Q: A tyrosine sits on a loop of our target, a transposase from Clostridia (possibly just one domain), with an antibody Fv modelled against it.

The target: MRIWGKVIKNNKIIKDEVVISDGEGSYQDNLKLCIKELCYKLDISKPYWLPPNVKEYNRRRKTTFNENHFIDEIDFDKFIIEEISSEEN

The starting Fv: VH: EVQLVESGGGLVQPGGSLRLSCAASGFTIRRSAVSWVRQAPGKGLEWVSVIDRNGDIYYADSVKGRFTISRHNSKNTLYLQMNSLRAEDTAVYYCARQYEGLDVWGQGTTVTVSS VL: DIVMTQSPSFLSASVGDRVTITCRASQGFLPDSAWYQQKPGKAPKLLIYADDTRQSGVPSRFSGSGSGTEFTLTISSLQPEDFATYYCQQQVNIFVITFGQGTKLEIK

Folding the sequences together gives this model.
């Protein structure tokens, strides 16, 4: 599993990371680990998943988080996660 | 130093009212999610209510319609107005700051609802 | 409503033992857990948040993990000062939390 995380401010990517998890466990277990590592590397709080995020991610393997998904105040506009192919397209 | 200090607990009869206060220092209460959590004697922790940094408010079903959470930003203080009190509301009441967990807790204030 | 089921409710162990406390959420998508220690007459203290992240000042013998809706707190080598009640916690939504019923840990 390869997940790309992007932090957006003023319509610009201000920081991004790609993380990989090939550990044991379900797809969801590995996704959770990837998101945790992304948030650690990007120095942001972890977002909370709302039903629209779950639906979007299940359909597109991509979803967007904004201030409504964070308990704490954020200094960016969006955090976008996306599963990417190892083919590097 | 980040601190929370609860006050306003006491003895009250069933059907009575009481207002709890939680004074915050070392951080701005308006910029945080801050919760009330209670613990009945010999029992576990029960989440009661939260007000978030946007002013949105949530209550546990057990207190909805009877309790009102609020904050006074210039006093840096959280409040819990408790009305129509019942024996089962007897507990130690804590306020706690929510970050990626409840990272700061007050010492608690005791509310006893008894005839 | 999300229900947190914590087990065991009571645990007795010796100094040096490895102990594990389990908590299960009835539902949630990628839920995160937190763990608290409470000693008699004191407020709870945050130990672990985001499943496995230790709060500052928490000894390394405390660790947490999560898989699906099952979460664990592990004490790798039990110390006399670890006598306490332990609570798990989960967010029901971004603003609402729920606690497990607690585990009272006694040390022989």
């Amino acid at each position: 599993m390869r997940i790309w995380g992007k932090v957006i401010k003023n319509n610009k990517i201000i920081k991004d990371e790609v993380v990989i998890s090939d550990g044991e466990g379900s797809y969801q277990d590995n996704l959770k680990l990837c998101i945790k590592e992304l948030c650690y590397k990007l120095d942001i709080s972890k977002p909370y998943w709302l039903p629209p995020n779950v639906k979007e991610y299940n359909r597109r393997r991509k979803t967007t988080f904004n201030e409504n998904h964070f308990i704490d105040e954020i200094d960016f506009d969006k955090f976008i996660i996306e599963e990417i192919s190892s083919e590097e397209n | 130093e980040v601190q929370l200090v609860e006050s306003g607990g006491g003895l009250v009869q069933p059907g009575g009212s009481l207002r709890l206060s939680c004074a915050a220092s070392g951080f701005t209460i308006r910029r945080s999610a801050v919760s009330w959590v209670r613990q009945a004697p010999g029992k576990g922790l029960e989440w009661v209510s939260v007000i978030d940094r946007n002013g949105d408010i949530y209550y546990a079903d057990s207190v909805k319609g009877r309790f009102t959470i609020s904050r006074h930003n210039s006093k840096n203080t959280l409040y819990l107005q408790m009305n129509s009190l019942r024996a089962e509301d007897t507990a130690v009441y804590y306020c706690a700051r929510q970050y990626e967990g409840l990272d700061v807790w007050g010492q608690g204030t005791t509310v006893t609802v008894s005839s | 409503d999300i229900v947190m089921t914590q087990s065991p409710s009571f645990l007795s162990a010796s100094v040096g033992d490895r102990v594990t406390i389990t908590c299960r959420a009835s539902q949630g998508f990628l839920p995160d857990s937190a763990w608290y220690q409470q000693k008699p007459g004191k407020a709870p203290k945050l130990l672990i948040y985001a499943d496995d992240t230790r709060q500052s000042g928490v000894p390394s013998r405390f660790s947490g993990s999560g898989s699906g809706t099952e979460f664990t707190l592990t004490i790798s080598s039990l110390q006399p000062e670890d006598f306490a009640t332990y609570y798990c916690q989960q967010q029901v939504n971004i603003f609402v939390i729920t606690f497990g019923q607690g585990t009272k840990l006694e040390i022989k």

How should I read the swaps?

A: Every structure and binding outcome here is a computed prediction, and none comes from an assay. H: and L: mark the antibody's heavy and light chains, each numbered sequentially; unprefixed residues are the target's. Each round alters the current lead, initially the starting Fv.

Q: L:Asn93, in CDR-L3, rests against that tyrosine, Tyr48, and makes a backbone hydrogen bond to it. True or false: L:Asn93Ser is predicted to outperform the current lead.

A: False, it underperforms badly, and no reliable pose emerges. Serine may be too short to preserve the packing.

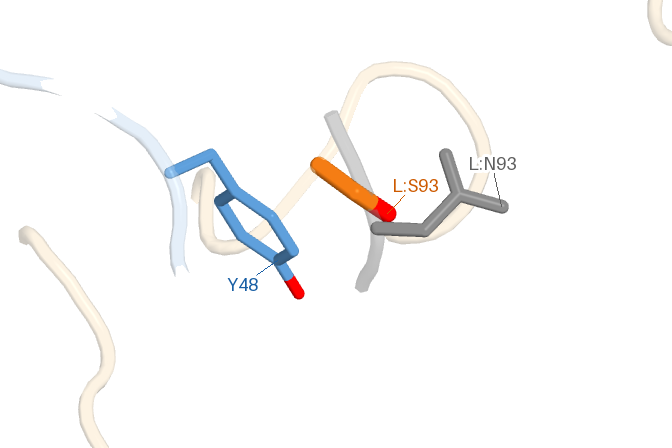
L:Asn93Ser overlaid on the earlier pose beside Tyr48, with the old side chain gray, the new orange and the target blue. Dashes in these pictures mark polar contacts in a single prediction; the text counts only contacts that most of the models share.

Q: Neighbouring L:Val92 also bonds to Tyr48 through its backbone. Is L:Val92Asn a predicted improvement?

A: No, a step backward, with an uncertain pose. Branched valine may help hold that backbone in position.

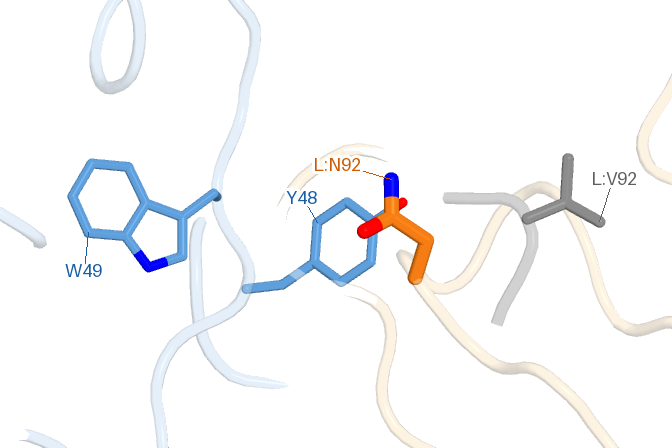
L:Val92Asn on the earlier pose, with Tyr48 and Trp49.

Q: L:Ile94 nestles against Tyr48, His69, Phe70 and Ile71. Would L:Ile94Phe make predicted binding worse or better?

A: Far worse. No convincing pose remains, perhaps because the rigid ring overcrowds this spot.

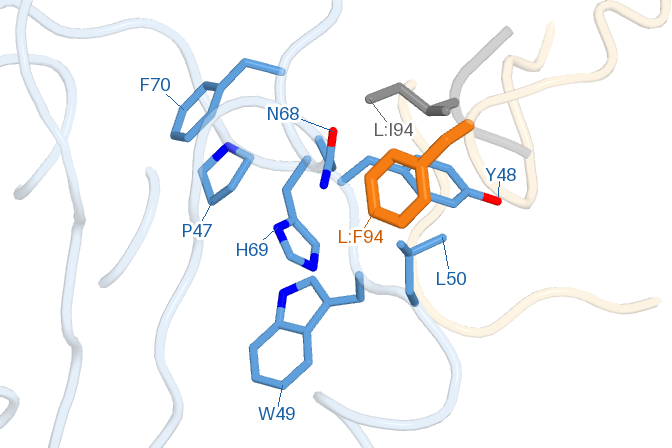
L:Ile94Phe on the earlier pose, near Tyr48, His69 and Phe70.

Q: H:Arg53, in CDR-H2, hydrogen-bonds to the backbone of Glu67, Phe70, Ile71 and Asp72, and lies against Asp72 and Glu73. True or false: H:Arg53Gln comes out ahead in the predictions.

A: False, they roughly tie. The antibody sits differently, with glutamine against Tyr48, so the tie does not show that glutamine can do arginine's job. Arginine stays.

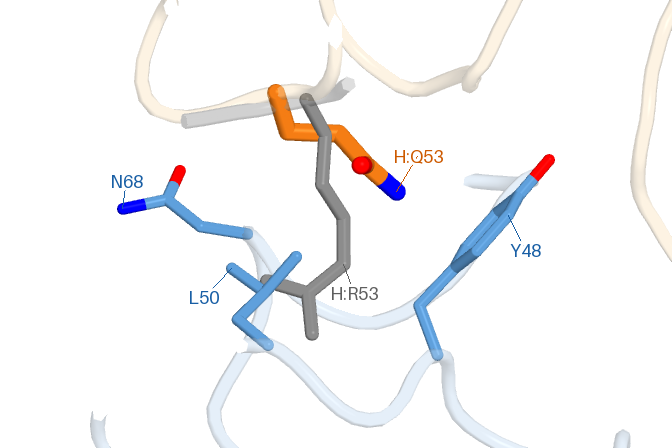
H:Arg53Gln near Tyr48, Leu50 and Asn68, with the old binder overlaid on the new pose.

Q: L:Asp52, in CDR-L2, forms a salt bridge with Lys36. Is L:Asp52Ile expected to improve on the lead?

A: No, it loses ground, and its placement is doubtful. Removing lysine's charge partner is the likely cost.

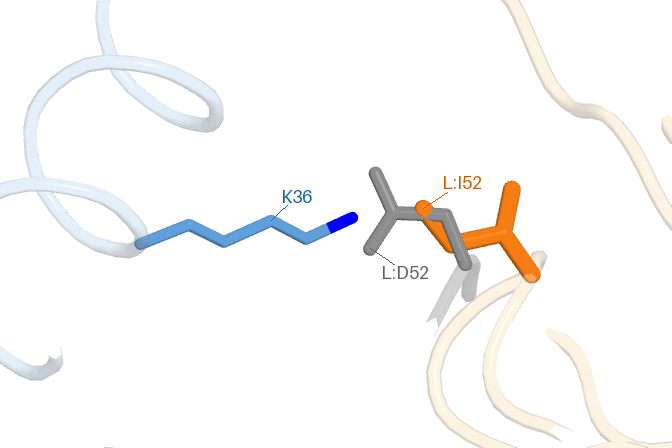
L:Asp52Ile beside Lys36.

Q: L:Asp32, in CDR-L1, has salt bridges to Lys32 and Lys46. Would L:Asp32Gly weaken or strengthen modelled binding?

A: Weaken it greatly, leaving no dependable pose. Glycine cannot pair with either lysine and may also loosen the loop.

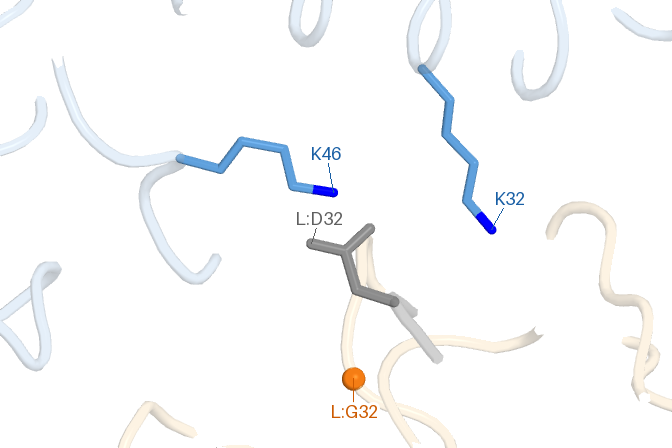
L:Asp32Gly with Lys32 and Lys46.

Q: H:Tyr99, in CDR-H3, leans on Asp72. True or false: H:Tyr99Arg is predicted to beat the lead.

A: True, and it becomes the current lead. Arginine keeps the packing and adds a salt bridge to Asp72, which probably explains the gain.

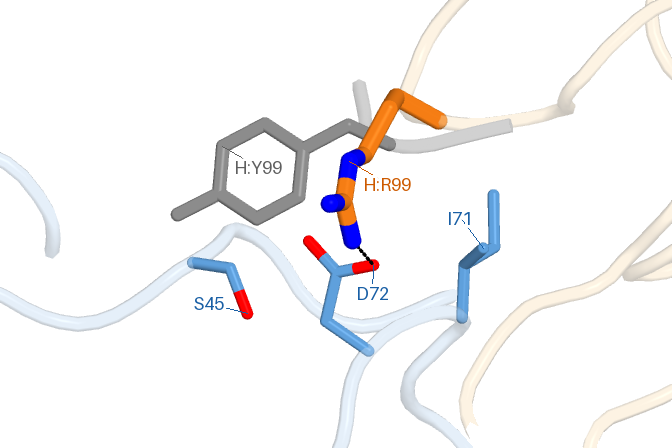
H:Tyr99Arg with Ser45, Ile71 and Asp72.

Q: L:Arg54, in CDR-L2, has no consistent target contact. Is L:Arg54Leu a computed improvement?

A: No, roughly equal, so it is not kept. Leucine makes no lasting contact either, presumably why little changes.

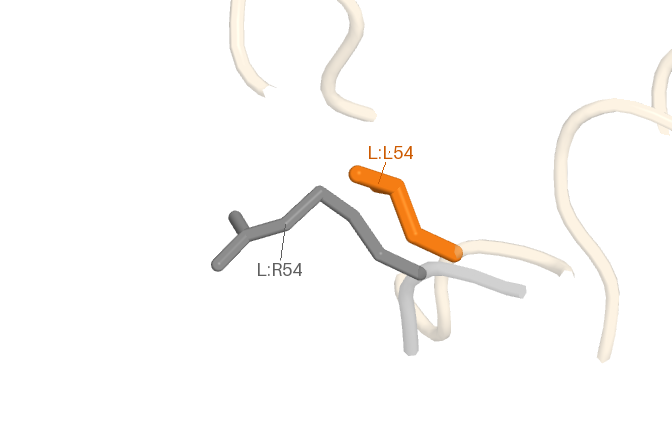
L:Arg54Leu, with no target residue near enough to draw.

Q: Back to H:Arg53 and its bonds to the target's backbone. Would H:Arg53Leu make predicted binding worse or better?

A: Much worse, with no trustworthy pose. Leucine's side chain cannot donate hydrogen bonds and probably suits this polar, acidic stretch poorly.

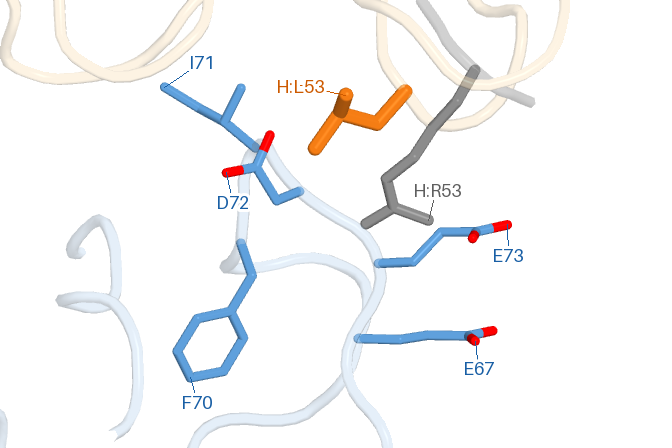
H:Arg53Leu on the earlier pose, with Glu67 and Phe70 through Glu73.

Q: L:Asp52 still pairs with Lys36. Is L:Asp52Leu a predicted advance?

A: No, a step back. Leucine touches Lys36, but nonpolar contact apparently cannot replace the salt bridge.

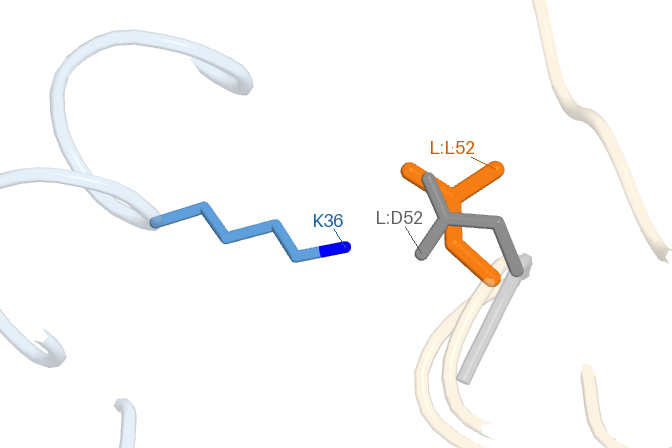
L:Asp52Leu beside Lys36.

Q: L:Phe29, in CDR-L1, lies against Gln28, Trp49 and Val54. True or false: L:Phe29Trp is expected to outperform the lead.

A: False, they are about level, and phenylalanine stays. Tryptophan keeps those contacts and reaches Asn58, which seems to add little.

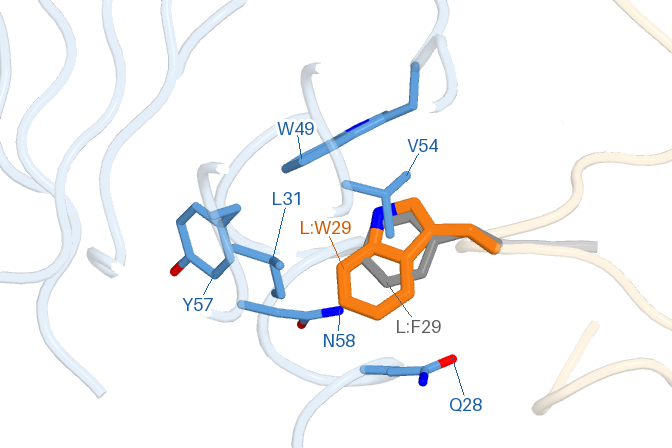
L:Phe29Trp near Gln28, Trp49, Val54 and Asn58.

Q: In the current lead, L:Ala50 of CDR-L2 only grazes Lys36 and Lys46. Would L:Ala50Tyr hurt or help modelled binding?

A: Help, so it joins H:Tyr99Arg in the lead. Tyrosine lies along Lys46 and hydrogen-bonds to its backbone, plausibly filling underused space. The gain comes despite H:Glu100 now sitting near the similarly charged Asp72.

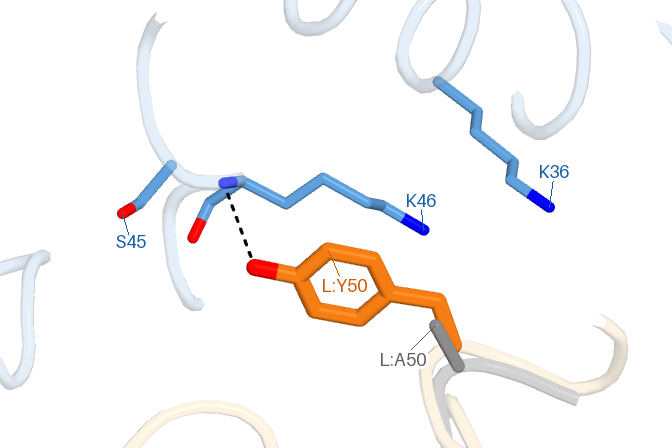
L:Ala50Tyr with Lys36, Ser45 and Lys46.

Q: L:Leu30, in CDR-L1, fits against Gln28, Leu31 and Trp49. Is L:Leu30Phe a predicted improvement?

A: No, a setback. Phenylalanine touches the same residues, so the contacts alone do not explain the loss.

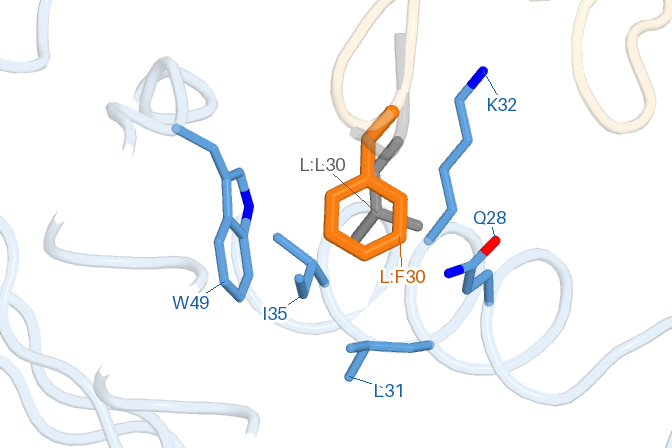
L:Leu30Phe near Gln28, Leu31 and Trp49.

Q: L:Tyr50 now packs and bonds with Lys46. True or false: L:Tyr50Glu is computed to do better.

A: False, it does worse. Glutamate still touches Lys46 and makes a backbone hydrogen bond to Lys36, but forms no salt bridge. Losing the ring and its bond to the Lys46 backbone probably outweighs any charge attraction.

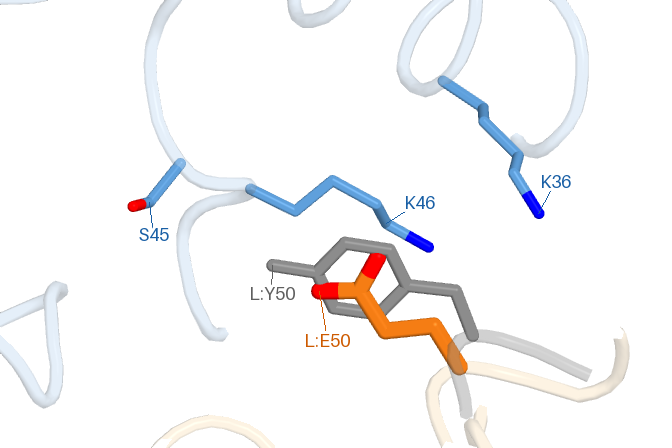
L:Tyr50Glu with Lys36, Ser45 and Lys46.

Q: L:Phe29 currently contacts Trp49 and Val54. Would L:Phe29Tyr make predicted binding worse or better?

A: Neither, and the lead stands. The contacts are unchanged, suggesting that the ring does the work and the hydroxyl adds little.

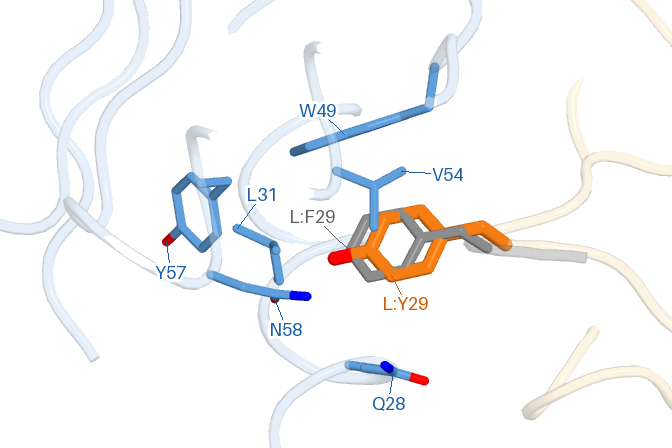
L:Phe29Tyr near Trp49 and Val54.

Q: Is L:Asp52Tyr, replacing the salt-bridge partner of Lys36, an expected improvement?

A: No, it falls behind. Tyrosine rests on Leu33 and Lys36, but, as with isoleucine and leucine, the missing negative charge seems to matter more.

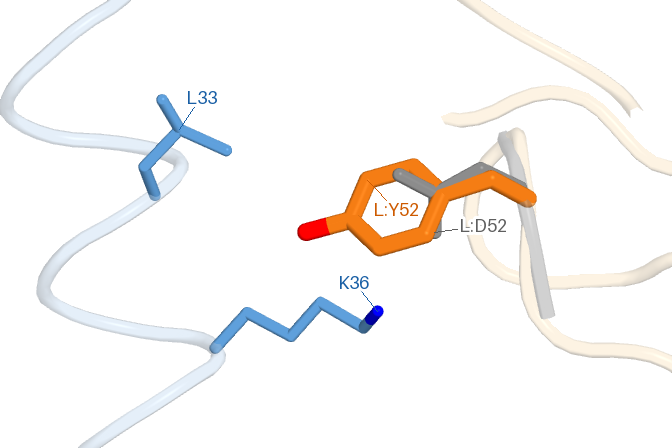
L:Asp52Tyr with Leu33 and Lys36.

Q: L:Ile94 still sits among Tyr48, His69, Phe70 and Ile71. True or false: L:Ile94Lys is predicted to outperform the lead.

A: False, it underperforms. Lysine keeps Tyr48 and Ile71 and bonds to the Asn68 backbone, but loses His69 and Phe70. Nearby, L:Gln91 gains a hydrogen bond to Tyr48 while L:Val92 loses its own. A compact hydrophobic side chain probably fits best.

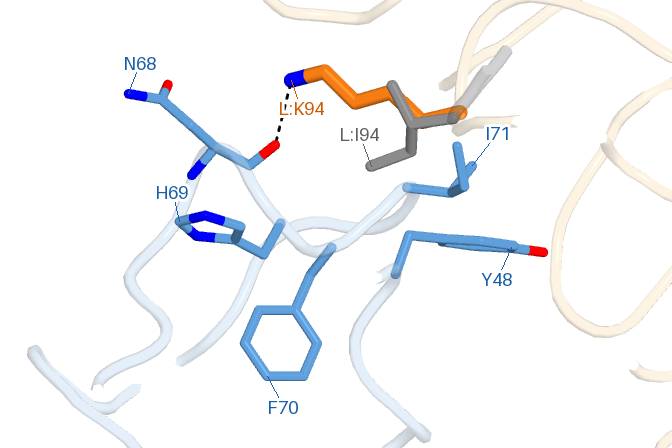
L:Ile94Lys with Tyr48 and Asn68 through Ile71.

Q: H:Arg53 retains its bonds to the backbone of Glu67, Phe70, Ile71 and Asp72. Would H:Arg53Tyr weaken or strengthen modelled binding?

A: Weaken it. Tyrosine keeps the bonds to Glu67 and Phe70 but merely rests against Ile71, Asp72 and Glu73. A neutral hydroxyl likely cannot match arginine's charged, many-donor tip here.

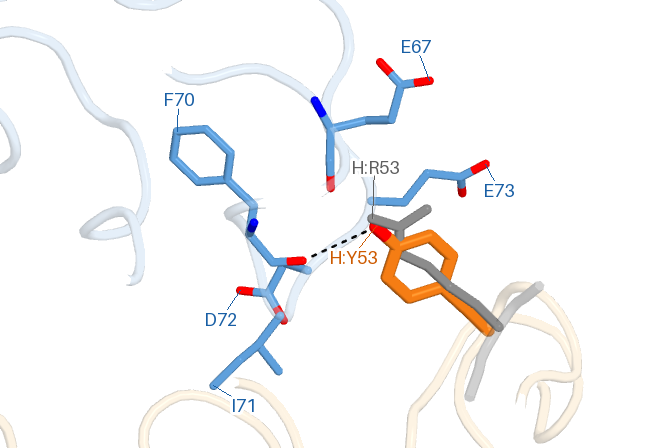
H:Arg53Tyr with Glu67 and Phe70 through Glu73.

Q: Which design is best overall?

A: The one carrying H:Tyr99Arg and L:Ala50Tyr. It is predicted to bind far better than the start, with a confidently modelled interface.

Its sequence: VH: EVQLVESGGGLVQPGGSLRLSCAASGFTIRRSAVSWVRQAPGKGLEWVSVIDRNGDIYYADSVKGRFTISRHNSKNTLYLQMNSLRAEDTAVYYCARQREGLDVWGQGTTVTVSS VL: DIVMTQSPSFLSASVGDRVTITCRASQGFLPDSAWYQQKPGKAPKLLIYYDDTRQSGVPSRFSGSGSGTEFTLTISSLQPEDFATYYCQQQVNIFVITFGQGTKLEIK

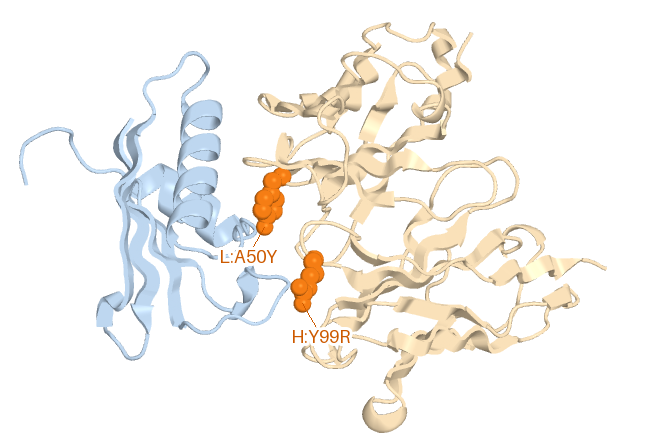
The final complex, target pale blue and binder pale orange, with H:Arg99 and L:Tyr50 as orange spheres.

Q: What does this target want from a binder?

A: The predictions favor matched charges on both sides of the site. Lys32, Lys36 and Lys46 meet the acidic L:Asp32, L:Asp51 and L:Asp52, while the stretch around Asp72 and Glu73 meets H:Arg31, H:Arg53 and H:Arg99. Of these, L:Asp51 and H:Arg31 are supported only by modelled contacts, since no round changes them.

They also favor close fit: L:Val92, L:Asn93 and L:Ile94 around Tyr48, L:Leu30 against Trp49, and L:Tyr50 packing and bonding with Lys46. At L:29, phenylalanine, tyrosine and tryptophan serve about equally.

They argue against removing the acids at L:32 or L:52, putting phenylalanine at L:30 or L:94, introducing lysine at L:94 or glutamate at L:50, and trading H:Arg53 for leucine or tyrosine. The predicted gains come from adding a salt bridge or hydrogen bond, together with packing, where a side chain already meets the target without one.